Changes to a helical minibinder against urease subunit gamma

The starting design is a helical minibinder of 88 residues, and it has no reliable placement on its target, urease subunit gamma from Streptomyces anthocyanicus. All the complexes here are modelled, and the binding outcomes drawn from them are predictions, not measurements.

Target sequence: MRLTPTERDRLLLFGAAELARARRARGLRLNVPEATALIADTVCEAARDGARLAQAIERARSVLGPDDVLPGVADVVTEVHVEAVFDDGSRLAVVADPVGGGGGGDDAPRGVLAGGGRPPPRGARRGPGANTAAG

Starting design: SRELRRVARRFRRYRRFYRRYRPRMPEELQIIFDRAAEYGQSDLELTRAMAAAGDPAKAQFFLNNFAEYVNMLEMLIEEFEELERAAQ

The two are predicted to dock like this:
């Protein structure tokens, strides 16, 4: 590996989150590491789409509900902390109570679907403004 | 855009590698490769669109994202090559 620790951590997070998305698309309920990875990566992907910090946190709170995770996971995953690169700099996102408050919504950004749907396999994004990216 | 051309060349090299070796990869690696490539392609298109729209700051933002996905794809190639060596 010729990556810095931060770059390695981002690859591991991305990989874990994509595997979690695939399991969710199969209708499986997520365990603690899977839910944590998906929540954290939702922030990172929103930031890459140009969302502001508050929008990214809101999306991360909406991506999973209590029915999307195994029993007890909502009680263990009380906060998710993730550093993401926004268009105005790196920010620490703190996603409080991410499973208990807003999961199952249909407002998930690019490639993240609430409710167990399979992420669309696309060769192009749906345009900068279509995914709540801030201009 | 010399930087864009360099990163795009790395991305094309990745696609040739992946096309050849994808059938031999574990499904978990295939999922991750497919998604990173999909997002990388989208950021490449956004880079070009923002440059065409005359917004070099936004173009650079998406170019940095594109480069990050290409870095991830190259790391995944190294992981696959390690798995291949361990299996031999």
């Amino acid at each position: 590996m010729r990556l810095t620790p931060t770059e390695r951590d981002r690859l591991l997070l991305f990989g874990a989150a994509e595997l979690a998305r695939a399991r969710r698309a199969r209708g499986l309920r997520l365990n603690v590491p899977e839910a944590t990875a998906l929540i954290a990566d939702t922030v990172c992907e929103a930031a890459r789409d140009g969302a502001r910090l508050a929008q990214a946190i809101e999306r991360a709170r909406s991506v999973l509900g209590p029915d999307d995770v195994l029993p007890g996971v909502a009680d263990v995953v009380t906060e998710v902390h993730v550093e993401a690169v926004f268009d105005d700099g790196s920010r620490l996102a703190v996603v409080a109570d991410p499973v208990g408050g807003g999961g199952g919504g249909d407002d998930a950004p690019r490639g993240v679907l609430a409710g167990g749907g399979r992420p669309p396999p696309r060769g192009a994004r749906r345009g900068p403004g279509a995914n709540t990216a801030a201009g | 855009s010399r930087e864009l051309r360099r990163v795009a060349r790395r991305f094309r090299r990745y696609r040739r590698f992946y096309r050849r070796y994808r059938p031999r990869m574990p499904e978990e690696l295939q999922i991750i490769f497919d998604r990173a490539a999909e997002y990388g392609q989208s950021d490449l298109e956004l880079t070009r669109a923002m440059a065409a729209a005359g917004d070099p700051a936004k173009a650079q933002f998406f170019l940095n994202n594109f480069a990050e996905y290409v870095n991830m794809l190259e790391m995944l190639i190294e992981e696959f090559e390690e798995l291949e060596r361990a299996a031999q």

Each round alters the current lead, initially the starting design, and is compared with it. Changes always refer to binder residues.

The first round makes R35L in helix 2, and computed binding goes down. Neither the arginine nor the leucine version settles convincingly on the target, so contacts cannot explain the loss. The starting design stays.

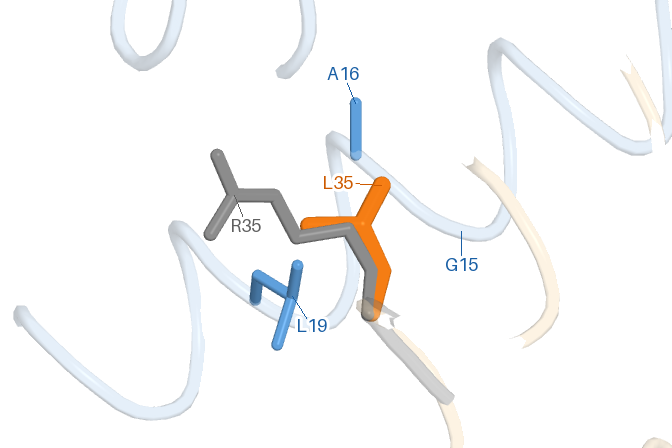
R35L near target G15, A16 and L19, with the old binder laid onto the new pose; the old side chain is gray, the new one orange and target residues blue. Here and below, any dashes link polar atoms that lie close in one sampled model; the text follows the consensus of the predictions, so the two can differ.

I32L, also in helix 2, leaves predicted binding about the same. The swap preserves size and hydrophobicity, the placement remains uncertain, and the change is not kept.

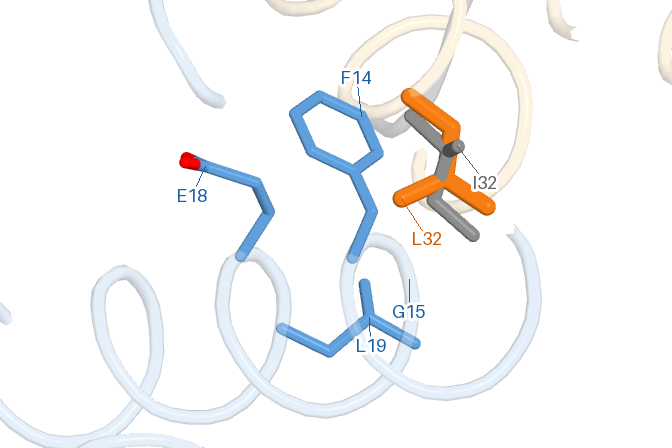
I32L with target F14, G15, E18 and L19.

With N65D in helix 3, the design is predicted to bind more weakly. An amide becomes an acid, but without a dependable pose the loss cannot be tied to any contact. The starting design again stays.

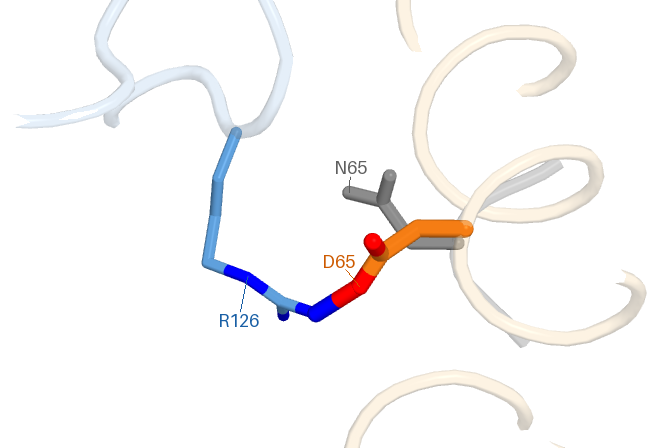
N65D near target R126, with the old binder laid onto the new pose.

E68S, in helix 3, brings a large predicted gain. The binder now takes a defined position, with its S68 hydrogen-bonding to target R48. A short, neutral side chain may let the helix approach more closely than glutamate does, although there is no trustworthy earlier pose for comparison. This becomes the current lead.

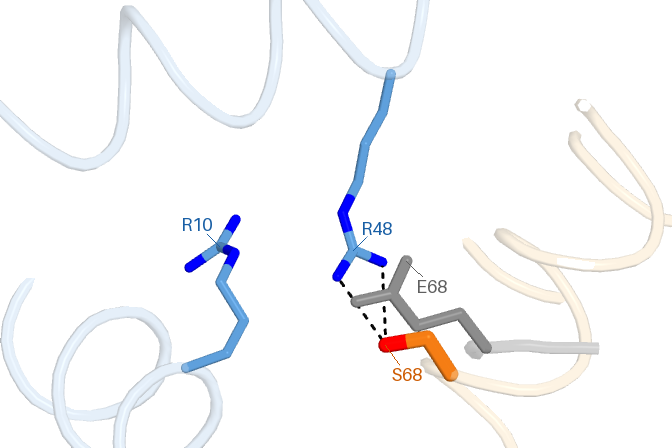
E68S with target R10 and R48.

Next, L46R in helix 2 is predicted to boost binding. The leucine has no consistent partner, whereas the arginine forms a salt bridge with target D49. The pose shifts, and binder M75 comes to rest against target E7. Pairing with the exposed acid is a plausible source of the gain, and R46 is carried forward.

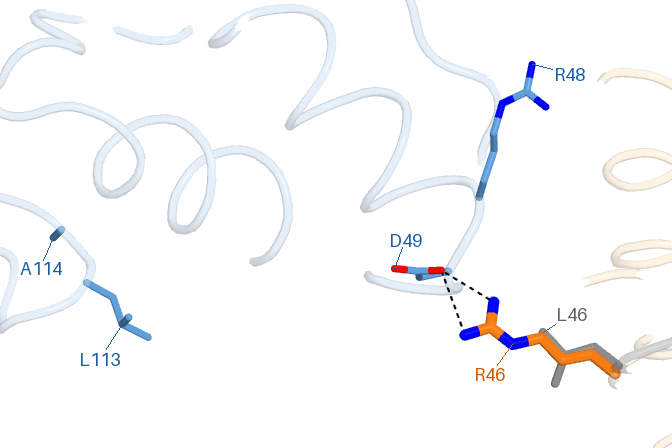
L46R with target R48, D49, L113 and A114.

Under E28D/I32L/R46G, all in helix 2, computed binding goes down sharply. In the current lead, E28 lies against target L19, I32 covers target F14, G15 and L19, and R46 pairs with target D49. The variant has no reliable pose at all. Glycine removes the salt bridge and tends to destabilize helices, but the other changes may contribute, since the earlier neutral result for I32L came from an undocked design. All are discarded.

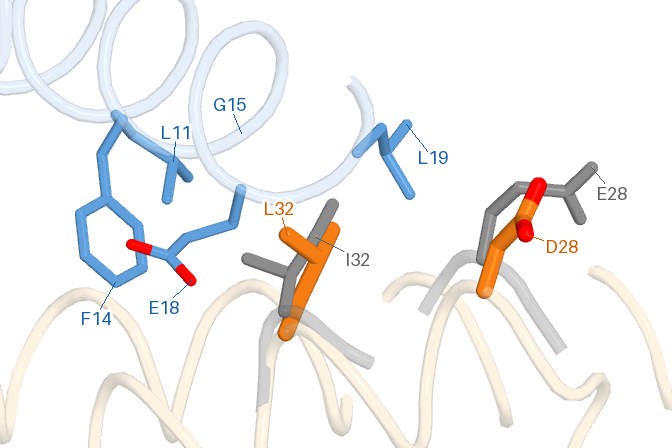
I32L and E28D with target L11, F14, G15, E18 and L19.

The helix 2 pair Y39K/S42N is superior by the score. The tyrosine lies against target F14 and E45; the lysine keeps the F14 contact and makes a salt bridge to E45. Lysine suits such a boundary, offering a hydrocarbon stem to the ring and a charged tip to the acid. Position 42 has no persistent contact either way, while the pose shifts and binder R46 rests more closely on target D49. The lysine is the likelier cause, though it is not tested alone. Both changes enter the current lead.

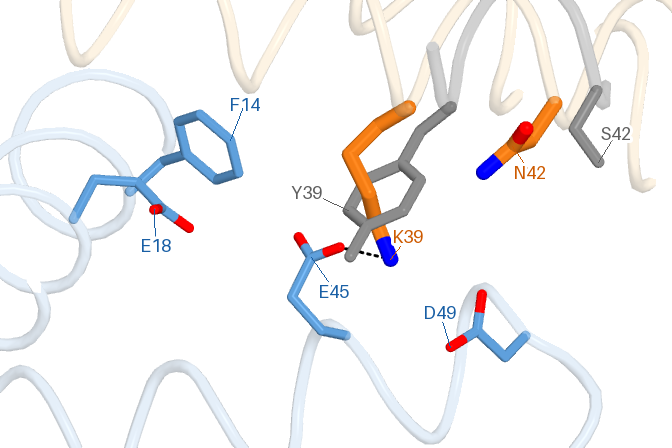
Y39K and S42N with target F14, E18, E45 and D49.

E28R/I31T/D55T is predicted to bind much more weakly. On helix 2, position 28 still touches target L19, but the smaller, more polar T31 keeps only L19 where isoleucine also reaches target E18. Loop position 55 stays out of contact. Elsewhere the binder gains contacts around target R48 and D49, yet loses those of its R35 with target F14, S68 with target R48 and M75 with target L11. Poorer hydrophobic coverage may outweigh the additions, and the variant is dropped.

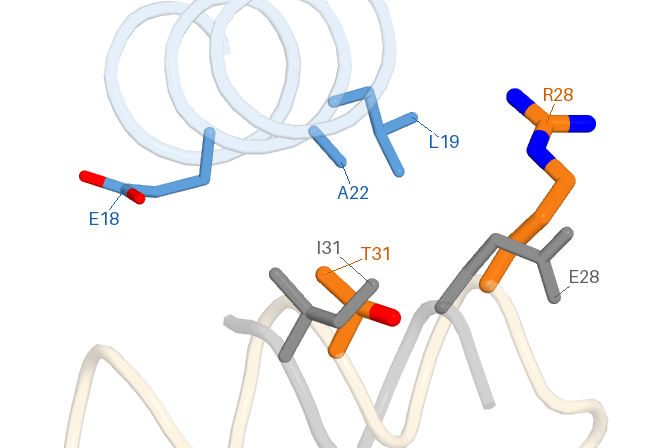
I31T and E28R with target E18, L19 and A22.

A large predicted loss follows I31R/N71F. The arginine leaves target E18 and L19 and touches target A22 instead. In helix 3, F71 leans on target E7, which the asparagine only grazes, and binder Y69 gains a hydrogen bond to target R48. Together with the previous round, this suggests that position 31 prefers a hydrophobic side chain, although neither round isolates it. The current lead stands.

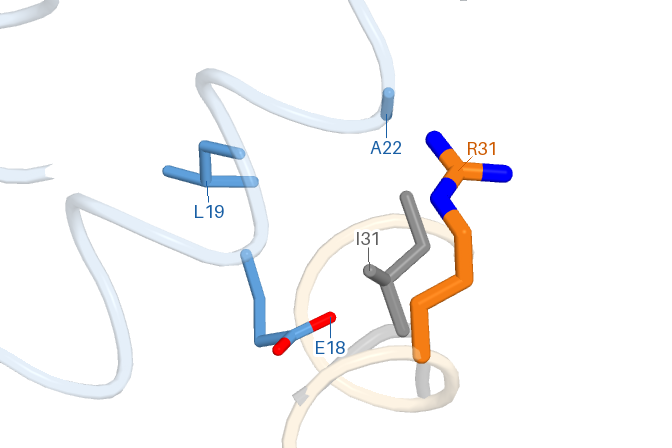
I31R with target E18, L19 and A22.

R48Q, in the binder's helix 2, makes no appreciable difference to computed binding. Neither side chain holds a contact with the target, which fits the outcome, and the arginine is retained.

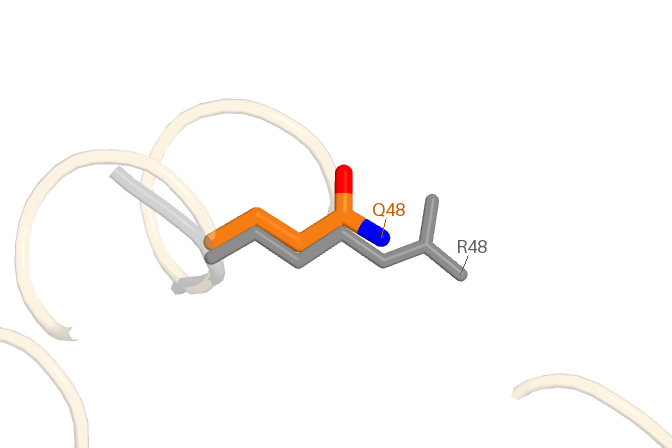
R48Q on the binder, with no target residue close enough to be drawn.

I32N/A36D is predicted to diminish binding greatly. Binder I32 covers target F14, G15 and L19, and A36, a turn along helix 2, also sits on F14. With an amide and an acid in their places, the binder loses its defined pose. Burying polar groups against this nonpolar patch probably costs them their water without supplying new partners. Neither change is kept.

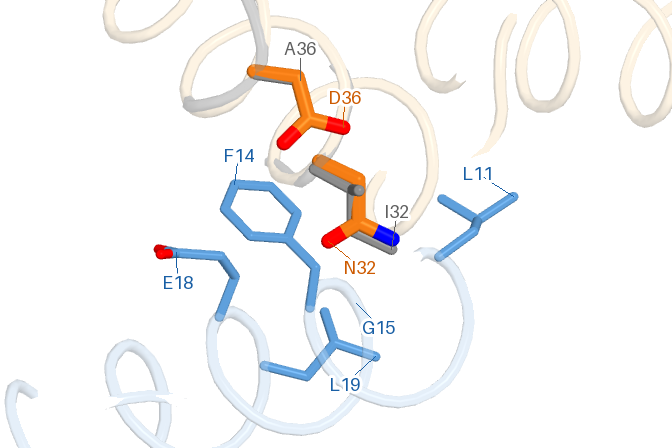
I32N and A36D with target L11, F14, G15, E18 and L19, the variant laid onto the earlier design's pose.

The E28V/Y69F variant is far inferior by the score. V28 still meets target L19, and in helix 3 F69 still lies against target F14 and R48, but the tyrosine's hydrogen bond to target E45 is gone. Binder K39 and D43 gain salt bridges, while I31, R35 and F61 each give up some packing. The missing hydroxyl is a reasonable suspect, though the valine may share responsibility. The current lead is unchanged.

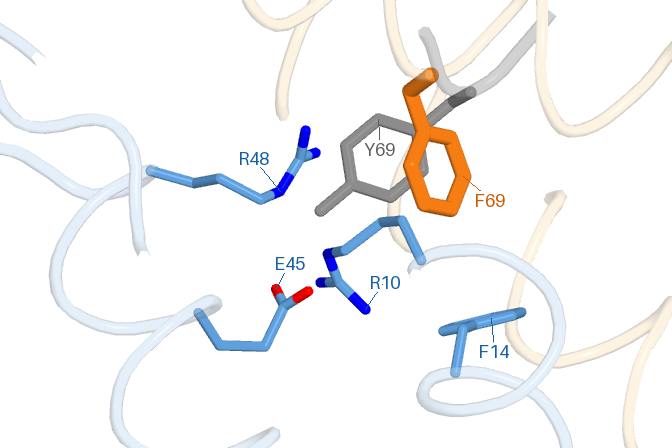
Y69F with target R10, F14, E45 and R48.

Computed binding goes down steeply with F61R/N65T/Y69R in helix 3. R61 trades the phenylalanine's packing on target R48, F86 and D87 for a salt bridge to D87. T65 preserves the asparagine's contacts with target R48, including a hydrogen bond to its backbone. R69 pairs with target E45 but leaves target F14 and brings positive charge close to target R48. Some helix 2 packing also disappears. Salt bridges appear to be poor substitutes for these aromatic rings, and the set is discarded.

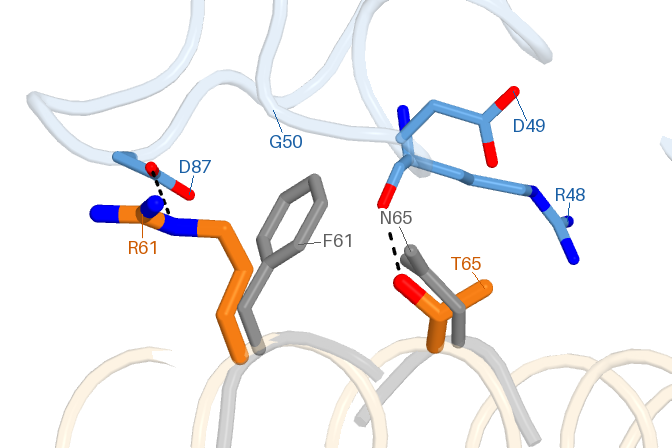
F61R and N65T with target R48, D49, G50 and D87, the old binder laid onto the new pose.

For R35Y/K39R, the design is predicted to bind far more weakly. Y35 still rests on target F14 and E18 but cannot keep the arginine's salt bridge to E18. R39 pairs with target E45 and D49, yet abandons the lysine's contact with F14. Either loss could matter, and an added hydrogen bond from binder Y69 to target R48 does not rescue the variant, which is set aside.

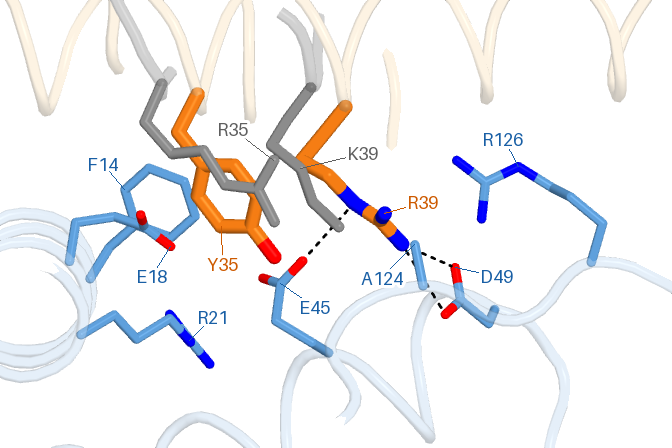
R35Y and K39R with target F14, E18, R21, E45, D49, A124 and R126.

R35N/R46E gives a predicted loss. N35 keeps touching target F14 and E18, with a hydrogen bond replacing the salt bridge to E18. E46 loses the arginine's hold on target D49, as expected when an acid faces an acid, and the pose shifts. Removing positive charge opposite the target's carboxylates probably explains the decline. Both arginines stay.

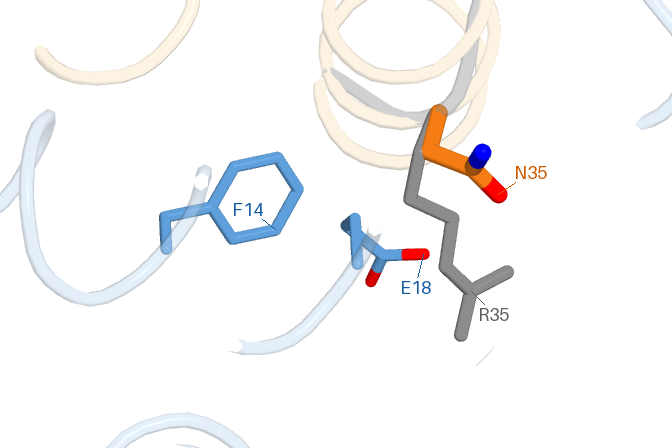
R35N with target F14 and E18, the old binder laid onto the new pose.

With D43R/N65V/M75L, the design is predicted to bind more tightly. In helix 2, the aspartate has no regular partner, whereas R43 lies against target D49, forms a salt bridge with it and hydrogen-bonds to the backbone of target R48. In helix 3, V65 gives up the asparagine's backbone hydrogen bond but still packs against target R48. L75 extends the methionine's contact with target L11 to target M1 and L3. Binder R46 gains a hydrogen bond to the backbone of target D49, while I31, R35 and R46 lose some packing. Better charge pairing and broader hydrophobic contact may both help, and the changes join the current lead together.

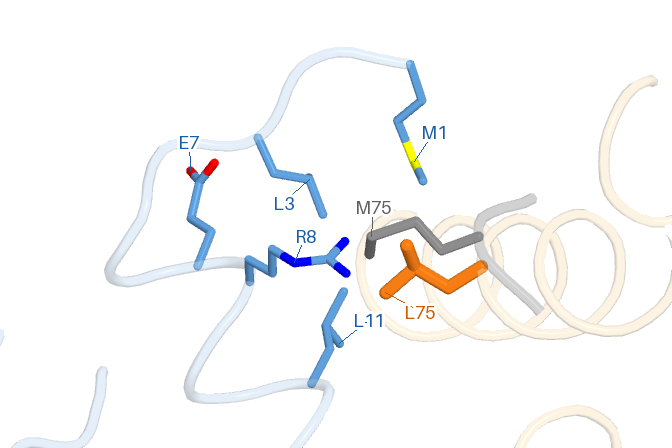
M75L with target M1, L3, E7, R8 and L11.

K58L/E78K is predicted to diminish binding. Leucine at position 58 of helix 3 only brushes target D87, with which the lysine forms a salt bridge. Position 78 hardly reaches target M1 with either charge. Despite added packing by binder R35, M72 and L76, the design is weaker by the score, most plausibly through the lost salt bridge, and the changes are dropped.

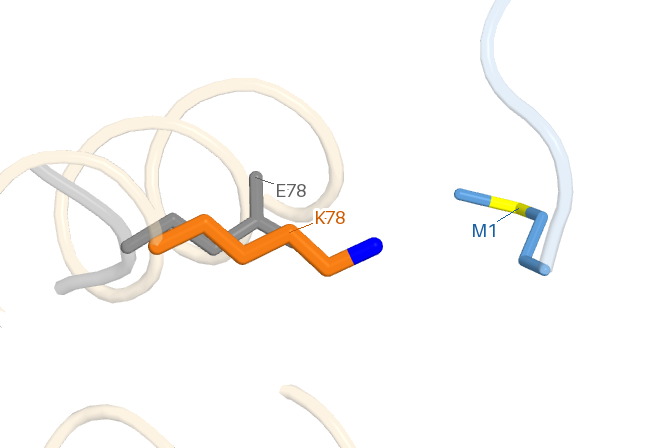
E78K with target M1.

The best design overall therefore carries Y39K/S42N/D43R/L46R/N65V/E68S/M75L. It is predicted to bind far more tightly than the start, through a confidently modelled interface on helices 2 and 3.

Final design: SRELRRVARRFRRYRRFYRRYRPRMPEELQIIFDRAAEKGQNRLERTRAMAAAGDPAKAQFFLNVFASYVNMLELLIEEFEELERAAQ

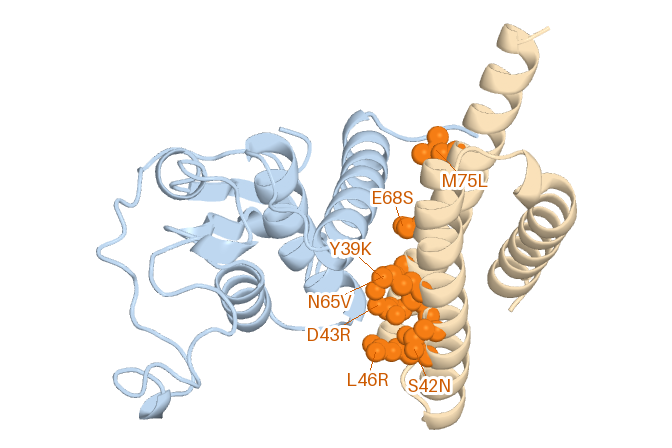
The whole final complex, with the target pale blue, the binder pale orange and side chains that differ from the start as orange spheres.

The predictions favor hydrophobic coverage of the target's helical face, bordered by positive charges. Binder I31, I32, A36 and M72 cover target L11, F14, G15, L19 and A22, while L75 reaches target M1, L3 and L11. Aromatic rings suit binder position 61, against target F86 and D87, and position 69, where tyrosine spans target F14 and R48 and hydrogen-bonds to E45. Basic side chains answer the target's acids: R35 meets E18, K39 meets E45 while covering F14, R43 and R46 meet D49, and K58 meets D87. Compact neutral residues suit positions 65 and 68 near target R48, although the serine's early hydrogen bond is not among the final contacts.

The predictions disfavor glutamate at binder position 68 and, on evidence from combined changes, polar residues at 31, 32 and 36, arginine in place of the aromatic rings, loss of the Y69 hydroxyl, and removal of the basic side chains at 35, 46 and 58. New salt bridges repeatedly fail to compensate when nonpolar packing is given up.